# Designing a minibinder against a GrpB family protein

The target is a GrpB family protein from Actinomycetes.

Target sequence: MPFPDEVAPVRVVPARAGWAAEGSELVASLDRALGPLAVAVDHIGSTSVPGLPAKDCLDAMVRASDLDGVADRLVALGYRLRPEPWNAEDVTWGEAWPKRVLAPAVGARRCNVHVRLPGSGSARYALLFRDYLRADAEARDAWGRFKLRLAASVPDIAGYGQIKQPATEVLMRGAEGWATRVGWTENRSEG

Starting binder: MKKEEILDFFINKLVNALDIDNLSIDADLLIALAKAMQEVKKNPKIKKPEDIAKIIVKFVKEFLPEKRYKKYKKKILDVLEEVIKELSQ

The two are predicted to dock like this:
Amino acid sequence: MPFPDEVAPVRVVPARAGWAAEGSELVASLDRALGPLAVAVDHIGSTSVPGLPAKDCLDAMVRASDLDGVADRLVALGYRLRPEPWNAEDVTWGEAWPKRVLAPAVGARRCNVHVRLPGSGSARYALLFRDYLRADAEARDAWGRFKLRLAASVPDIAGYGQIKQPATEVLMRGAEGWATRVGWTENRSEG
Amino acid sequence: MKKEEILDFFINKLVNALDIDNLSIDADLLIALAKAMQEVKKNPKIKKPEDIAKIIVKFVKEFLPEKRYKKYKKKILDVLEEVIKELSQ
Repeated sequence: MPFPDEVAPVRVVPARAGWAAEGSELVASLDRALGPLAVAVDHIGSTSVPGLPAKDCLDAMVRASDLDGVADRLVALGYRLRPEPWNAEDVTWGEAWPKRVLAPAVGARRCNVHVRLPGSGSARYALLFRDYLRADAEARDAWGRFKLRLAASVPDIAGYGQIKQPATEVLMRGAEGWATRVGWTENRSEG
Repeated sequence: MKKEEILDFFINKLVNALDIDNLSIDADLLIALAKAMQEVKKNPKIKKPEDIAKIIVKFVKEFLPEKRYKKYKKKILDVLEEVIKELSQ
């Protein structure tokens, strides 16, 4: 559930050129704040894909072996740990992986910071989503059209998320096929 | 089998049969499947695979452009029949 200051209608907007720079700035800030606690910090999600319509909300991922240590450090810096049980676990291709999700301080740039284990299925899935859509303009544009139409077609905000989740799995079957064809691995992803 | 698992089974079979997981995504078909899933989930009376398949056909017909529906119709119906047979004992 969003914090009170984050409550807003779902709005998918055309891709903004500034998202790449904002994502890089967020990643650099997290990397500086976490130092050796982080194995890697990546700009992920729709705003990390040039040309993809998205909600104006950045996503960053921290890969780290100490999920709670990272979360505690970020809380000390003003981030807010999302408290719901579903924010402590990803289910990816039927397998559960621990995670932590942090919201920005009130008034800061809208974002989600995802803390995941290196080599986990959920970390891999996030990087694959980004790299697939960066590499395949046709898939990217189809996904963007889908999100825009979904936001316009579904009468309520909760329904948007319920429909987008299974649709993401359909997209990611294509991404897994691509990964096999080009020999993509998590270690070859672009940071 | 839970309703959500039946839905996922239909989606997987359709995606594989219609080549949705290739380099290009058909947004109309994805919207149709997504809306069908929403309708099935909100209506507790829809439980049987046959009833779920009817809802899928309804939304696919409504949201796919007519030319595309005609192109896919036979394959969609064949997949749905196959799933119904597989899930029925």

Every structure here is computed rather than measured, so read each effect on binding as a prediction.

## I25L + D28E + A34L

What happens when the binder takes on I25L + D28E + A34L? It underperforms the start in silico. Originally, I25 in helix 2 has no stable partner, while in helix 3, D28 forms a salt bridge with target R149 and A34 rests against target I163. The variant cannot be placed reliably, so contacts cannot explain the loss. The start remains the running best.

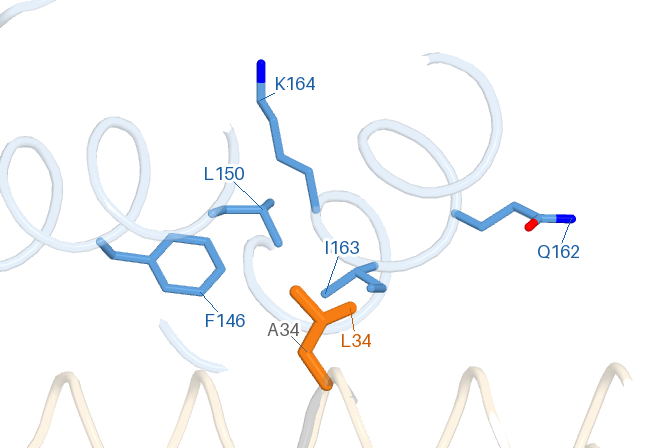
A34L on the earlier pose, with the old side chain gray, the new one orange, and target residues including F146 and I163 blue. Throughout, dashed lines are the polar contacts of just the one model drawn; the text counts only contacts that most of the models share.

## D21E

Does lengthening an acid in helix 2, D21E, matter? Predicted binding stays about level, and the change is dropped. D21 lies against target R173, whereas E21 finds no lasting contact. The pose shifts: binder I20 leaves target V170 and binder L30 meets target W143, so gains may offset losses.

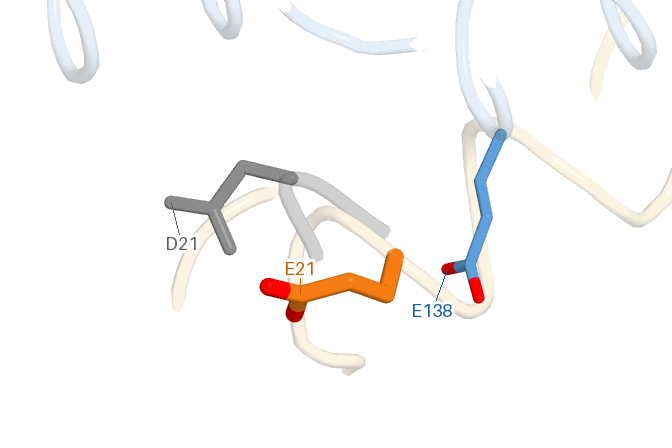
D21E near target E138, with the old binder laid onto the new pose.

## I25Y + I31M + Q38H

How does I25Y + I31M + Q38H fare? It is predicted to boost binding greatly and becomes the running best. Where I25 had no steady partner, Y25 hydrogen-bonds to target D136 and packs against D136, E138 and A139. Tyrosine offers both a broad ring and a hydroxyl, which plausibly suits this partly acidic patch.

In helix 3, M31 keeps isoleucine's contacts with target F146, R149 and L150, while H38 retains target I163 and adds Q162. The pose also moves, bringing binder D8 and I11 onto target R173. The tyrosine gains the most visibly, but no single change can take the credit.

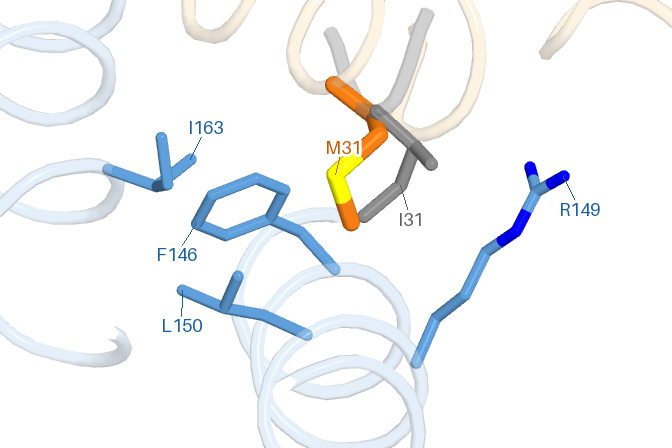
I31M beside target F146, R149, L150 and I163.

## K41R

What comes of trading one positive side chain for another, K41R, in helix 3? By the model, the design is more likely to bind, and it becomes the running best. R41 preserves lysine's salt bridge with target E169 and adds a hydrogen bond to target Q165. Arginine's branched tip probably helps by serving both partners at once. Elsewhere, binder D21 gains a salt bridge with target R181 but nears the like charge of target D136, and binder N22 loses its hydrogen bond to target Y132.

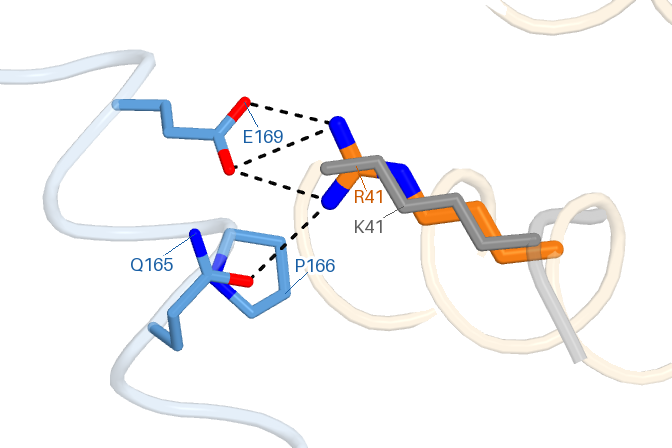
K41R with target Q165, P166 and E169.

## I11V

And if I11V trims a side chain in helix 1? The model sees little difference, so I11 stays. Either residue leans on target R173, suggesting that valine is large enough for this contact.

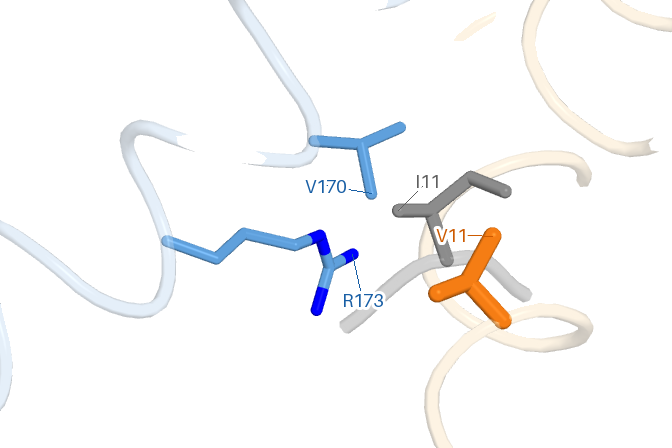
I11V next to target V170 and R173.

## Y25F + D28S + M37F

What should we expect from Y25F + D28S + M37F? This round is predicted to diminish binding sharply and is set aside. Lacking the hydroxyl, F25 loses the hydrogen bond to target D136 and only grazes target A142 and R145. S28 replaces the salt bridge to target R149 with a hydrogen bond. In helix 3, F37 keeps methionine's contact with target P166 but loses E169. Any of these could contribute.

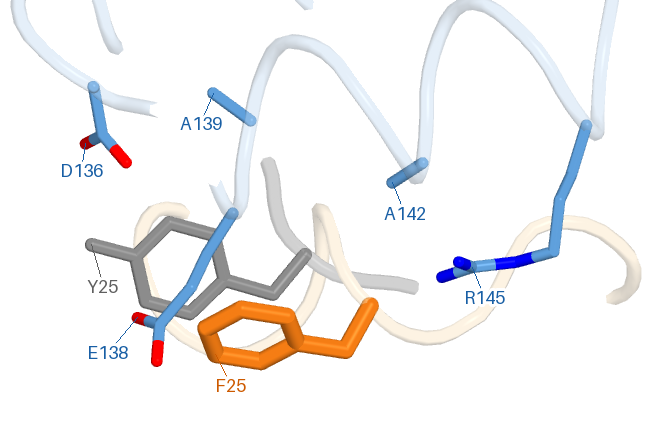
Y25F among target D136, E138, A139, A142 and R145.

## S24Q + M37Y + R41K

Where does S24Q + M37Y + R41K lead? The variant falls far below the running best in silico. In helix 2, Q24 keeps serine's hydrogen bond to target Y132 and adds packing against L171. However, Y37 loses target E169, and K41 holds neither of arginine's partners. Lysine reached E169 earlier, so its disengagement here may reflect the accompanying changes. None is kept.

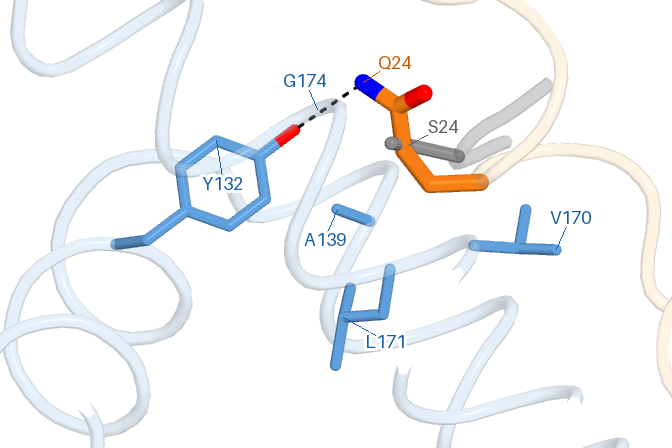
S24Q near target Y132, V170 and L171.

## D8E + V15F + R41I

Would D8E + V15F + R41I help or hurt? It is expected to hurt considerably and is discarded. In helix 1, F15 adds target V170 to valine's contact with R173, but E8 loses the salt bridge that D8 made to that arginine. I41, with no charge or polar tip, gives up target Q165 and E169. The lost polar contacts plausibly outweigh the added packing.

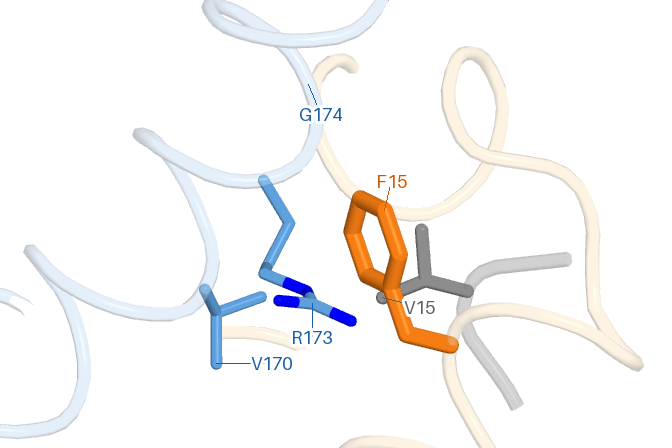
V15F beside target V170, R173 and G174.

## I11V + D28L + L30Y

What about I11V + D28L + L30Y? The model finds binding much less likely, and the running best stands. No dependable pose emerges, so the new contacts are unknown. Leucine cannot reproduce D28's salt bridge with target R149, and tyrosine may fit poorly where L30 nestles against target W143, F146 and V170. Since I11V alone was neutral, suspicion falls on the other two changes.

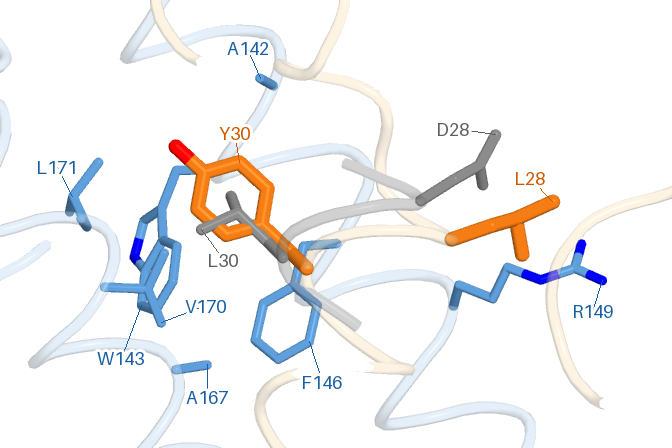
L30Y and D28L with target residues including W143, F146, R149 and V170.

## K48D

Does reversing a charge in a binder loop, K48D, register? Predicted binding is essentially unchanged, and K48 stays. Neither side chain steadily touches the target, which probably explains the indifference.

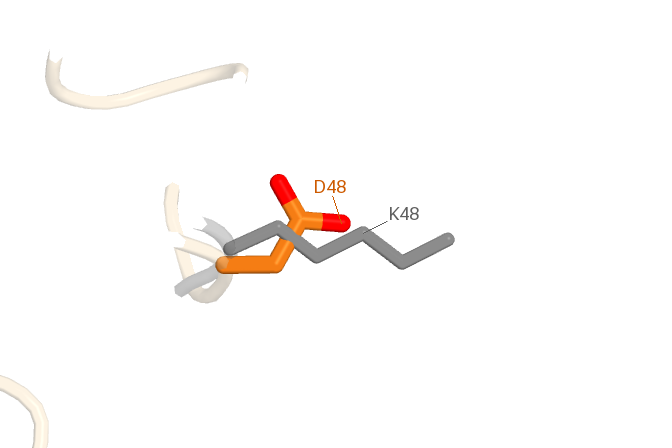
K48D, with no target residue close enough to be drawn.

## N12D + S24Y + M37Y

How does N12D + S24Y + M37Y compare? It underperforms by a wide margin in silico and is not carried forward. In helix 1, D12 turns asparagine's hydrogen bond with target R173 into a salt bridge. Y24 trades the hydrogen bond to target Y132 for packing against V170, L171 and G174, while Y37 again loses target E169. An attractive new charge pair does not guarantee a better prediction overall.

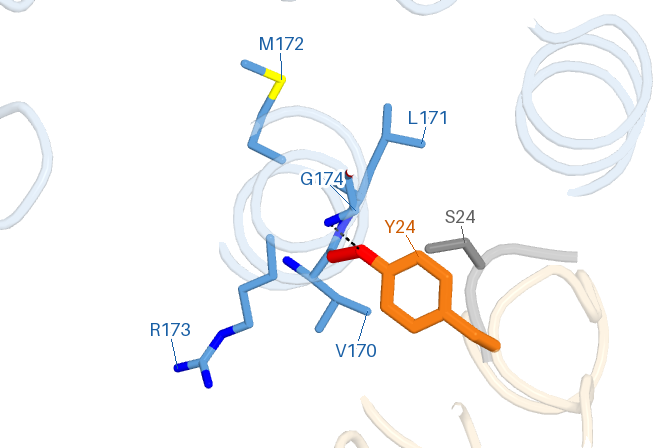
S24Y near target V170, L171 and G174, with the old binder laid onto the new pose.

## N12D + L30Y + A34L

What follows from N12D + L30Y + A34L? A steep drop in binding is predicted, so the running best holds. With no trustworthy pose, the cause is uncertain. L30 normally occupies a hydrophobic patch and A34 sits against target P166 and A167, so larger residues may crowd the interface. That fits the earlier rounds containing L30Y or A34L, though neither change is isolated.

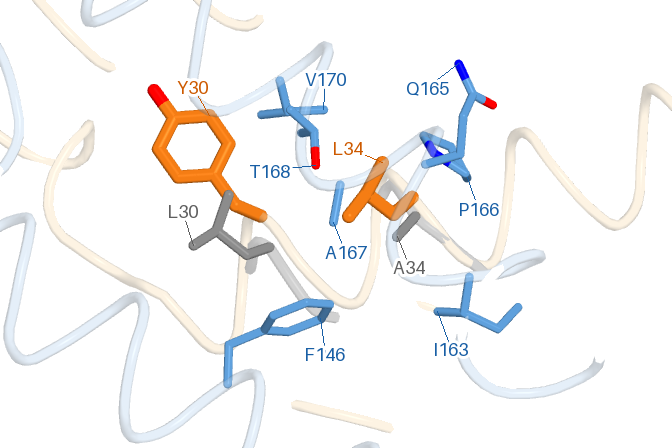
L30Y and A34L on the earlier pose, near target F146, P166, A167 and V170.

## M37W

What does M37W do on its own? It is expected to hurt binding severely, and methionine stays. Like phenylalanine and tyrosine, tryptophan keeps target P166 but loses E169. Binder I11 and I20 also part from target R173 and G174, respectively. A flexible chain seems to fit here where rigid rings do not, which may partly explain the earlier rounds with aromatics at this position.

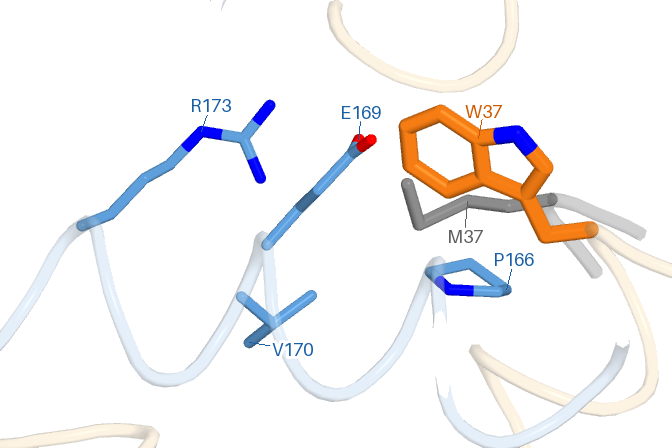
M37W beside target P166, E169, V170 and R173.

## N12R + L23I + S24W

Which way does N12R + L23I + S24W tip the balance? It performs about equally in silico and is not adopted. R12 exchanges a hydrogen bond to target R173 for packing against it, bringing like charges together. I23 loses leucine's contact with target V170, while W24 gives up the hydrogen bond to target Y132 and covers V170 and L171. The new packing may compensate for the losses.

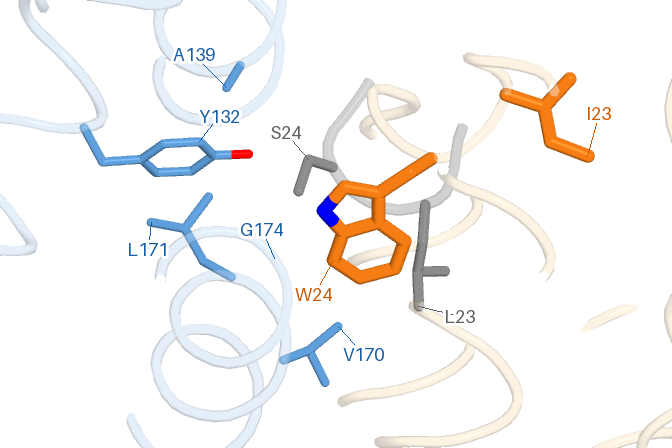
S24W and L23I near target Y132, V170 and L171.

## H38N

Does a smaller polar residue, H38N, make a difference? By the model, binding is about as likely as before, and H38 stays. Asparagine keeps target I163 but loses Q162, suggesting that the latter contact is dispensable.

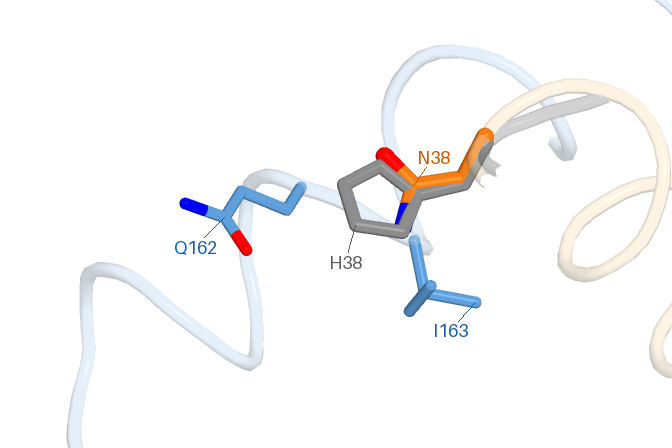
H38N with target Q162 and I163.

## I25Y + I31M + Q38H + K41R

The overall best carries I25Y + I31M + Q38H + K41R. It far outperforms the start in silico, with a confidently modeled interface.

Final binder: MKKEEILDFFINKLVNALDIDNLSYDADLLMALAKAMHEVRKNPKIKKPEDIAKIIVKFVKEFLPEKRYKKYKKKILDVLEEVIKELSQ

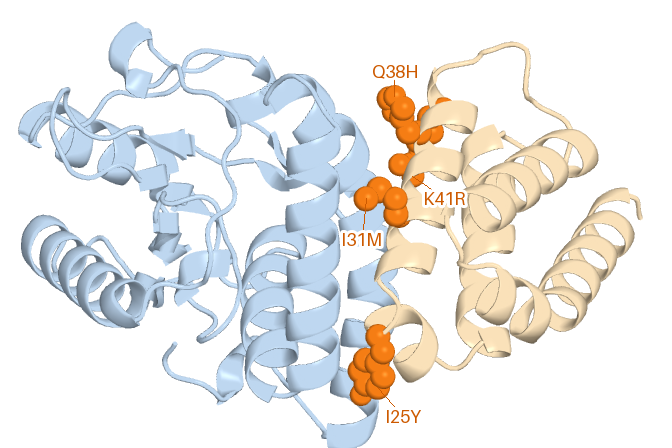
The final complex, with the target pale blue, the binder pale orange, and side chains that differ from the start as orange spheres.

So what does this target want? Along binder helix 3, the predictions favor nonpolar side chains: L30 and M31 around target F146, a small A34 against target P166 and A167, and a flexible M37 across target P166 and E169. Around these, they favor polar partners: Y25 for target D136, acidic D28 and D8 for target R149 and R173, and R41 for target Q165 and E169.

Binder positions 11, 21, 38 and 48 tolerate the single changes tried. The clearest thing to avoid is an aromatic ring at 37. Added bulk at 30 or 34, removal of the hydroxyl at 25, and lost salt bridges at 8, 28 or 41 also look unfavorable, though those predictions rest on combined changes.